The site on this protein adenylyltransferase posed a mixed chemical problem: a binder had to cover exposed aromatic and aliphatic side chains while accommodating the carboxylates, serine hydroxyls and loop backbone between them. Burying nonpolar surface is generally favorable, but burying a polar group is costly unless it gains a partner. All structures and outcomes described here came from a structure prediction model, not from measurement, and real binding may differ.

Target sequence: MDRLAELGDKIVPLLRPYVKKIAVFGSFARGDETPESDIDILVELKPPGQRPSLGLKWFRLEQELGRILGREVELVSESAMSPFVRPYVEKDMVLLYEEG

Starting minibinder of 93 residues: SVRFYAGPAIERALRRGMSDEEIQEVARRQMNGYIEILESDPGEEFDEEERREAAILIMEGFVREAERLAKQHPEYAERVRAFRRVLREVEAQ

Co-folded model of the target and the binder:
């Protein structure tokens, strides 16, 4: 089974209520990760009112993803991403899920 | 993740050799900006304890990123202490 498909199978059920899209980027997306590498997950959130509220749950969601995957997770919102890093993220990102 | 929000500011502060006080100010400004983002959902205004919890989590992320950069750039190592100082400050509140 494709390692990206396996990743999606594990994380989409948890994230689906909150997000319009999920992508992976960084070393895991490129295929050059090590056992110590973080898994970098980018999400496009649903609008407020169309998803459960987040606030501090954002951190708990990130921690739960880490527990499910057995690795450190960097959960990134497309809207909160620094414009200085956006080109580097978009260069290697791979879409895992899109609603609709 | 705080890395992709504040990472460029953290790296610049470490690279440019800012004073400890200047680095701490950068860290506090970036932390407060991220807290404002977390509070932006309707009804998500943090009380004092929630704000402290958010601040701790954010600063732990900043320290982790600074430490990661210092592994690749050992000359940054002493400047990482400025981020740890802000974390301790927040933990003591």
């Amino acid at each position: 089974m494709d390692r990206l498909a396996e990743l999606g199978d594990k994380i989409v059920p948890l994230l689906r209520p909150y997000v319009k899209k999920i992508a992976v980027f960084g070393s895991f997306a490129r295929g050059d990760e090590t056992p110590e590498s973080d898994i970098d997950i980018l999400v496009e959130l649903k609008p407020p009112g169309q998803r459960p509220s987040l606030g501090l749950k954002w951190f708990r969601l990130e921690q739960e993803l880490g527990r499910i995957l057995g690795r450190e997770v960097e959960l990134v919102s497309e809207s909160a991403m620094s414009p200085f890093v956006r080109p580097y993220v978009e260069k290697d990102m791979v879409l895992l899920y899109e609603e609709g | 993740s705080v890395r992709f929000y504040a990472g460029p500011a953290i790296e610049r502060a470490l690279r440019r050799g800012m004073s400890d006080e200047e680095i701490q100010e950068v860290a506090r400004r970036q932390m407060n900006g991220y807290i404002e983002i977390l509070e932006s959902d309707p009804g998500e205004e943090f009380d004092e304890e929630e704000r402290r919890e958010a601040a701790i989590l954010i600063m732990e992320g900043f320290v982790r990123e600074a430490e990661r950069l210092a592994k690749q750039h050992p000359e940054y190592a002493e400047r990482v202490r400025a981020f740890r100082r802000v974390l301790r400050e927040v933990e003591a509140q």

Each candidate carried mutations in the binder and was compared with the baseline, the best design up to that point.

## Candidate 1

Pro8Thr + Tyr34Val + Phe46Tyr altered three contact points. Pro8 had rested on target Ser82, Phe84 and Val85, Tyr34 had hydrogen-bonded to target Trp58 and touched Phe59, and Phe46 had covered target Gly55 and Leu56. The candidate ranked far worse and could not be placed reliably. Losing the ring at position 34 may have contributed, but the effects were inseparable.

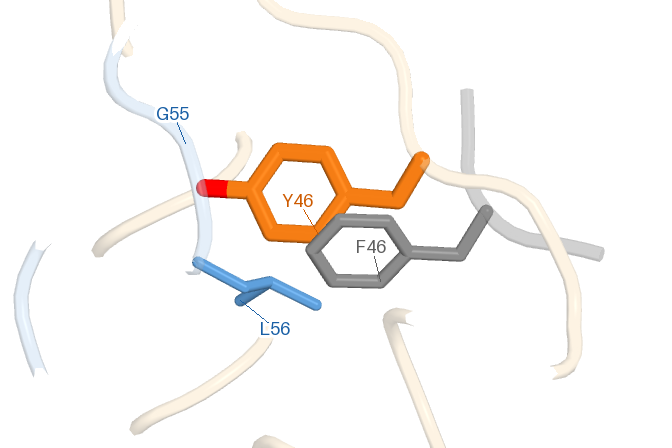
Phe46Tyr beside target Gly55 and Leu56, with the old side chain gray, the new one orange and target residues blue. Here and below, any dashes link polar atoms that lie close in one sampled model; the text goes by what most predictions agree on, which may be fewer bonds.

## Candidate 2

In Tyr34Phe + Glu50Lys + Arg64His, the replaced residues had supplied the hydrogen bond to target Trp58, packing on target Leu56 and a salt bridge to target Glu74, respectively. A much weaker binder was predicted, with no dependable binding mode. Removing both the hydroxyl and the guanidinium group plausibly cost polar anchoring.

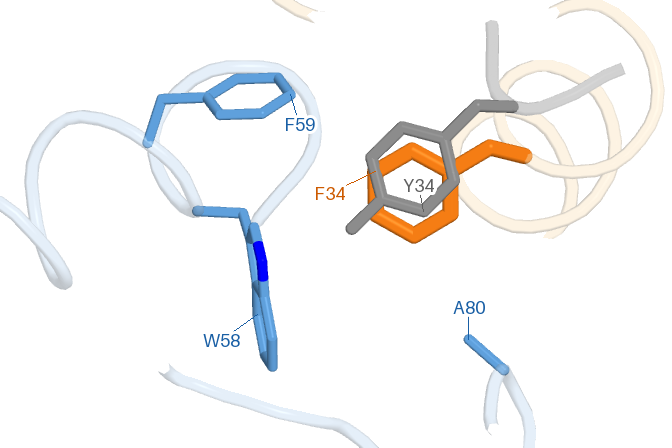
Tyr34Phe near target Trp58, Phe59 and Ala80.

## Candidate 3

Phe4Asn + Asp41Ser + Phe46Leu shortened three side chains. Phe4, in helix 1, had nestled against target Phe25, Val76, Val85 and Val89, Asp41 had paired with target Arg51, and Phe46 had lain over target Gly55 and Leu56. The result ranked far worse, and its placement was uncertain. A small amide probably suited the nonpolar patch poorly.

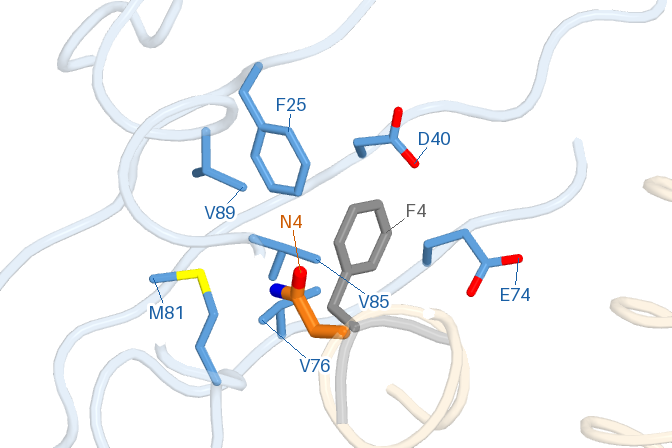
Phe4Asn, overlaid on the baseline pose, near target Phe25, Val76, Val85 and Val89.

## Candidate 4

Ile35Leu + Tyr76Asn + Glu78Asp changed residues in helices 2 and 4 that lacked steady target contacts. The candidate ranked worse. The new residues made none either, but binder Asp41 traded its salt bridge with target Arg51 and its bond to Leu54 for other hydrogen bonds, and binder Pro8 left target Ser82. An indirect shift in helix packing may have been responsible.

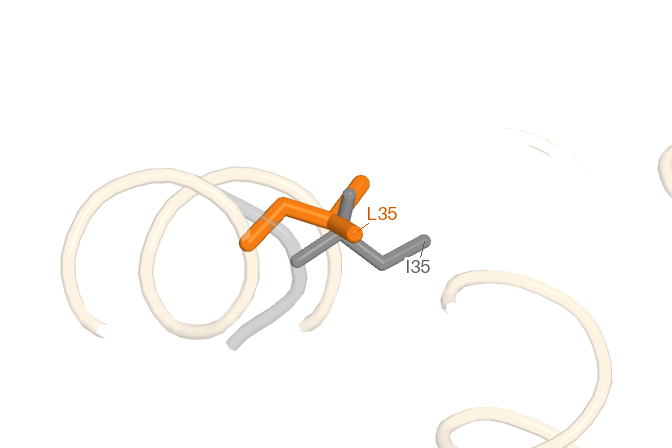
Ile35Leu, with no target residue close enough to draw.

## Candidate 5

Phe4Glu + Arg28Tyr + Phe46Leu replaced the rings lying against target Phe25 and Leu56, along with a helix 2 arginine outside the interface. This design was expected to bind far more weakly, and no reliable complex emerged. A carboxylate at position 4 would likely be costly to bury, especially near target Asp40 and Glu74.

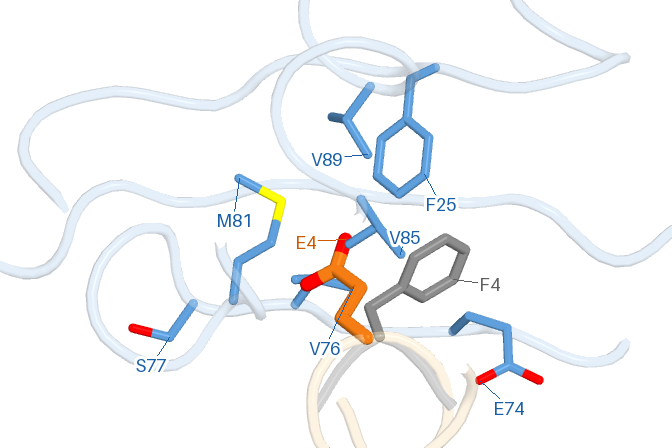
Phe4Glu, overlaid on the baseline pose, near target Phe25, Glu74 and Val76.

## Candidate 6

With Phe4Glu + Asn32Ser + Phe46Glu, the same two contacting rings became acids, while Asn32 had held no steady contact. The candidate ranked far below the baseline and had no well-defined pose, consistent with charge being unwelcome on these nonpolar surfaces.

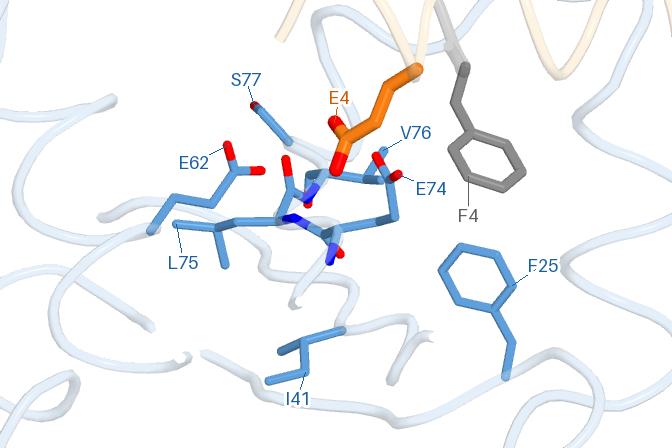
Phe4Glu, overlaid on the baseline pose, near target Phe25, Glu62, Glu74 and Val76.

## Candidate 7

Phe4Leu + Tyr5Lys + Ala54Ile changed the ring on target Phe25 and two marginal contacts: Tyr5 had grazed target Ala80 and Ser82, and Ala54 had grazed target Leu56. Predicted binding was much weaker, and the pose was unresolved. Hydrophobicity alone may not have sufficed at position 4, although the other mutations could also have been responsible.

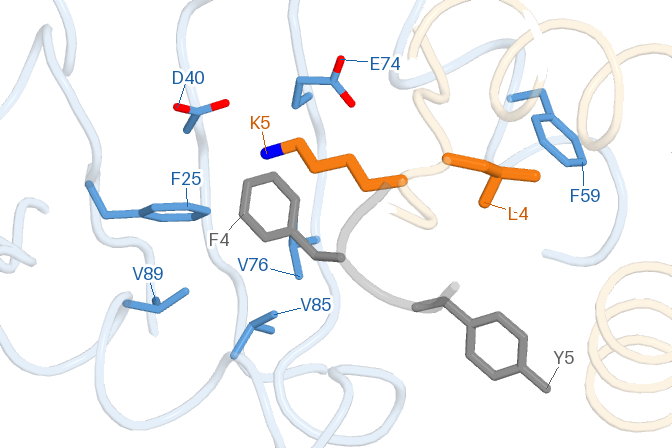
Phe4Leu + Tyr5Lys, overlaid on the baseline pose, near target Phe25, Asp40, Val76 and Val85.

## Candidate 8

Before Arg3Gly + Phe46Met + Leu57Met, Arg3 had brushed target Glu74, Phe46 had covered target Gly55 and Leu56, and Leu57 had met target Phe59. The variant ranked far worse, without a trustworthy orientation. Glycine may have loosened helix 1, and flexible methionines may have packed less well.

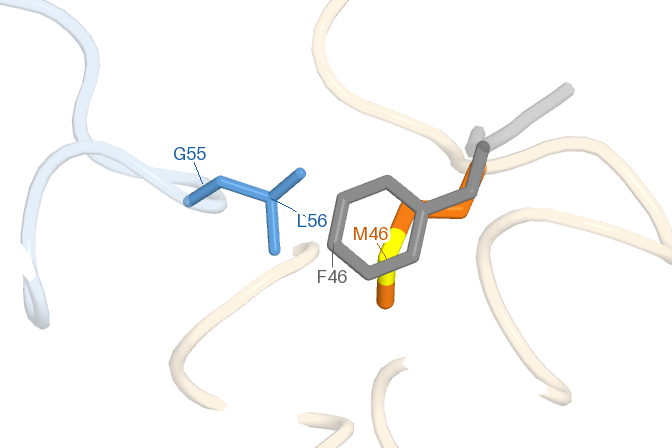
Phe46Met beside target Gly55 and Leu56.

## Candidate 9

Arg3Lys + Tyr5Met + Glu50Asp preserved every charge. Arg3 and Tyr5 had made only glancing contacts, while Glu50 in helix 3 had leaned on target Leu56. A far weaker binder was expected, and its position was uncertain. These modest contacts did not explain so large a loss.

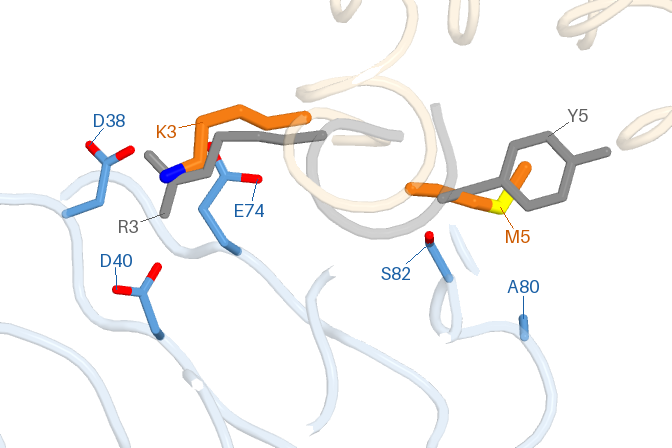
Tyr5Met + Arg3Lys, overlaid on the baseline pose, near target Asp38, Glu74, Ala80 and Ser82.

## Candidate 10

Ile37His replaced a helix 2 residue that had rested on target Ala80. It ranked better and became the baseline. His37 touched both Ser79 and Ala80 of the target, while binder Ser1 rearranged its contacts around target Glu74. A flat, polar ring probably suited this serine-bearing surface better than a branched hydrocarbon.

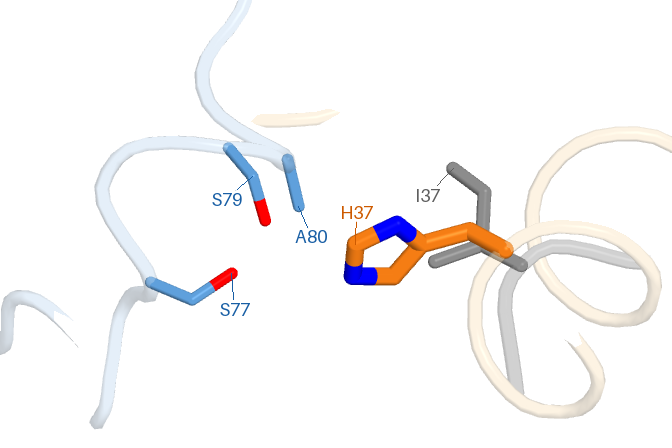
Ile37His beside target Ser77, Ser79 and Ala80.

## Candidate 11

Arg3Leu + Glu44Gln + Phe46Leu affected helix 1 and a binder loop. Arg3 had skimmed target Asp38 and Glu74, Glu44 had hydrogen-bonded to target Ser53, and Phe46 had covered target Gly55 and Leu56. The candidate ranked far worse. Leu3 met target Glu74 and Gln44 shifted to target Leu54 and Gly55, but Leu46 scarcely reached Gly55, and binder Phe4 lost its backbone bond to target Ser82. Reduced loop packing was one plausible cause.

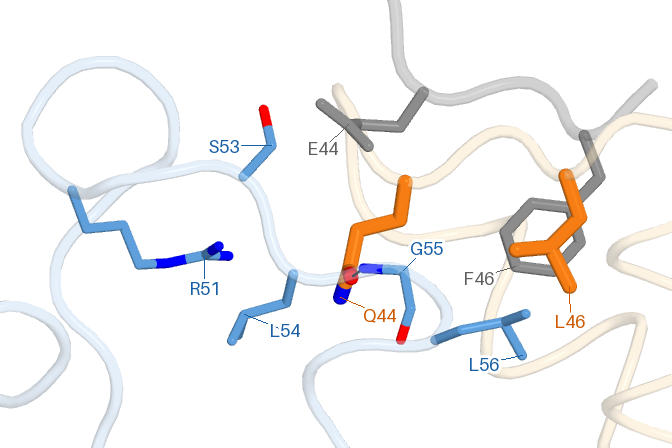
Glu44Gln + Phe46Leu near target Ser53, Leu54, Gly55 and Leu56.

## Candidate 12

Phe4Tyr + Tyr5Phe + Pro42Phe altered helices 1 and 2. Phe4 had sat among target Phe25, Asp40, Glu74, Val76 and Val85, while Tyr5 had touched target Ala80 and Pro42 target Pro48. A stronger binder was predicted, and all three mutations were carried forward.

Tyr4 kept its packing partners and hydrogen-bonded to target Asp40, though its backbone bond to Ser82 lapsed. Phe5 made no steady contact. Phe42 spread across target Leu45, Leu54, Gly55 and Trp58, with a backbone hydrogen bond to Arg51. The paired hydroxyl, the added nonpolar burial or both could have explained the gain.

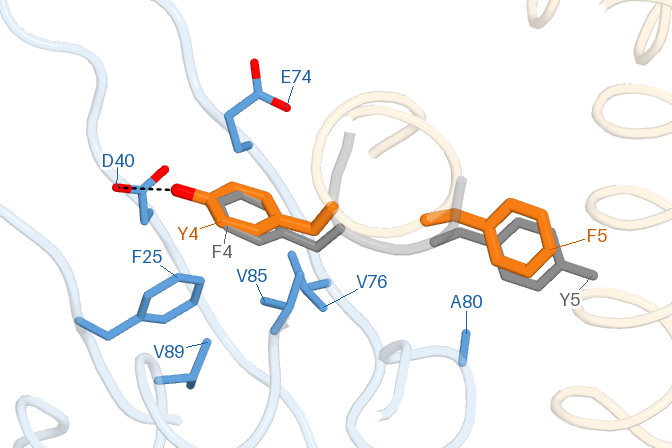
Phe4Tyr + Tyr5Phe near target Phe25, Asp40, Val76 and Ala80.

## Candidate 13

Glu53Arg reversed the charge of a helix 3 residue lying against target Leu56. The ranking was essentially unchanged, and the baseline stood. Arg53 made the same contact, which presumably depended on the methylene groups common to both residues.

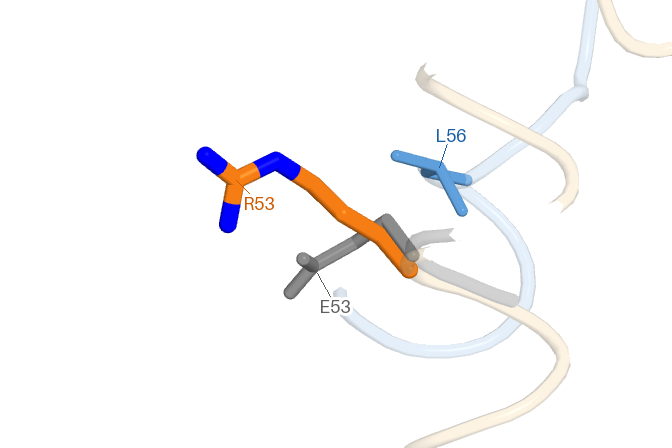
Glu53Arg beside target Leu56.

## Candidate 14

Phe5Tyr restored a hydroxyl at a position without steady target contact. Predicted binding was about the same, so Phe5 stayed. Tyr5 found no lasting partner either, suggesting that the hydroxyl mattered little here.

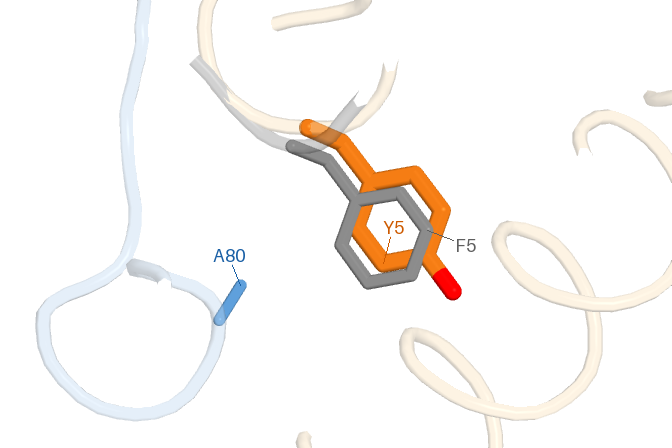
Phe5Tyr near target Ala80.

## Candidate 15

Phe42Tyr added a hydroxyl to the ring contacting target Leu45, Leu54, Gly55 and Trp58. This candidate ranked worse. Tyr42 hydrogen-bonded to the target Gly55 backbone but lost Leu45, Trp58 and the bond to Arg51, and binder Leu38 also parted from Trp58. The hydroxyl apparently drew the ring away from its nonpolar partners.

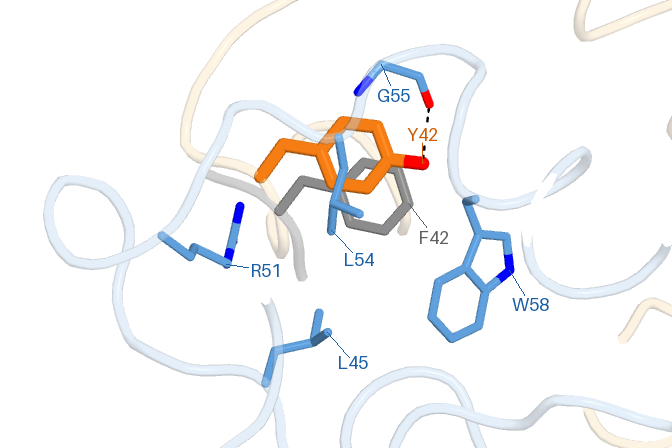
Phe42Tyr among target Leu45, Arg51, Leu54, Gly55 and Trp58.

## Candidate 16

Arg3Ala truncated a side chain that had formed a salt bridge with target Asp38 and lain along Glu74. The design was expected to be a weaker binder. Ala3 hardly reached Glu74, and the missing positive charge beside this acidic patch was the likely reason for the decline.

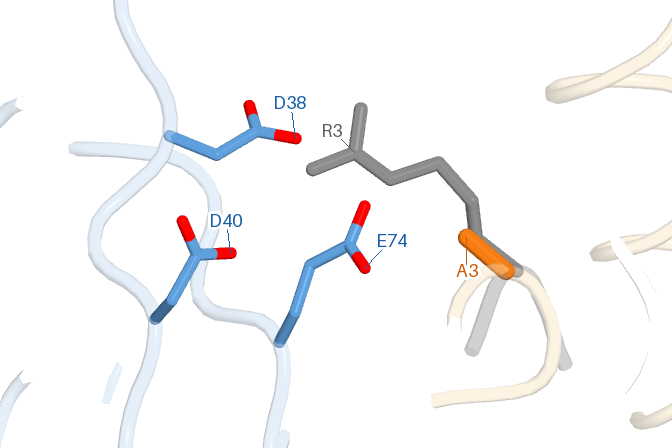
Arg3Ala near target Asp38, Asp40 and Glu74.

## Candidate 17

In Asp41Glu + Glu53Arg + Phe62Ile, Asp41 had hydrogen-bonded to target Ser77, Ser79 and the Ala80 backbone, Glu53 had touched target Leu56, and Phe62 had lacked steady contact. The combination ranked better and became the baseline.

Glu41 kept both serine bonds and exchanged target Ala80 for packing on Leu45 and a backbone hydrogen bond to Arg51. Arg53 stayed on target Leu56, and Ile62 remained off the interface. Binder Tyr4 regained its backbone bond to target Ser82, while binder Glu44 lost its salt bridge to Arg51. Because Glu53Arg alone had been neutral, the longer reach of Glu41 was a plausible cause, though an indirect effect of Ile62 was not excluded.

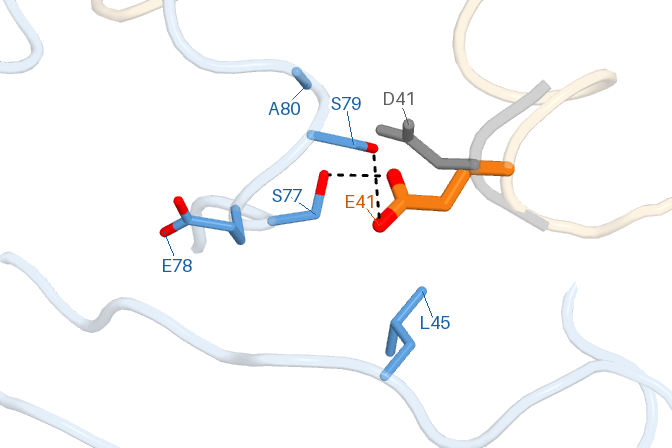
Asp41Glu near target Leu45, Ser77, Ser79 and Ala80.

## What the predictions favored

Candidate 17 was the best design and ranked far better than the start. It carried Phe4Tyr + Tyr5Phe + Ile37His + Asp41Glu + Pro42Phe + Glu53Arg + Phe62Ile.

Final sequence: SVRYFAGPAIERALRRGMSDEEIQEVARRQMNGYIEHLESEFGEEFDEEERRRAAILIMEGIVREAERLAKQHPEYAERVRAFRRVLREVEAQ

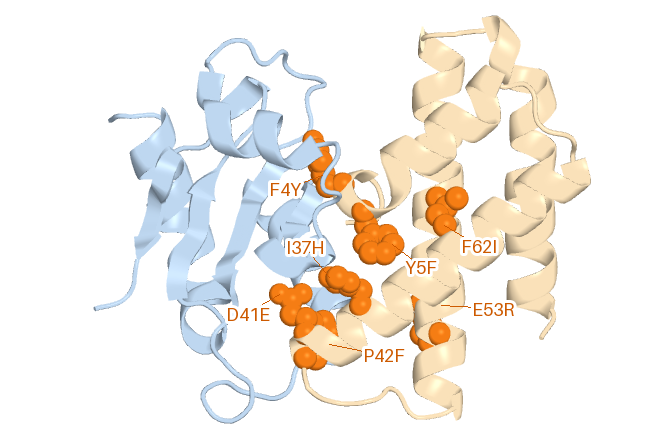
The final complex, with the target pale blue, the binder pale orange and side chains that differ from the start as orange spheres.

The predictions favored aromatic binder residues on three patches: Tyr4 against target Phe25, Val76 and Val85, with its hydroxyl on Asp40; Phe42 against target Leu45, Leu54 and Trp58; and Phe46 over target Gly55 and Leu56. Binder Tyr34, Leu38 and Leu57 engaged the target helix bearing Trp58 and Phe59. Around these, the preferred polar groups were arginine at binder position 3 for target Asp38 and Glu74, histidine at 37 for the target Ser79 and Ala80 backbone, and an acid at 41 for target Ser77 and Ser79.

Binder position 5 accepted phenylalanine or tyrosine, and position 53 glutamate or arginine. The predictions disfavored truncating Arg3 or adding a hydroxyl to Phe42. Every candidate that removed the ring at position 4, or replaced Tyr34, Phe46 or Glu50, ranked far worse, although none of those mutations was tested alone.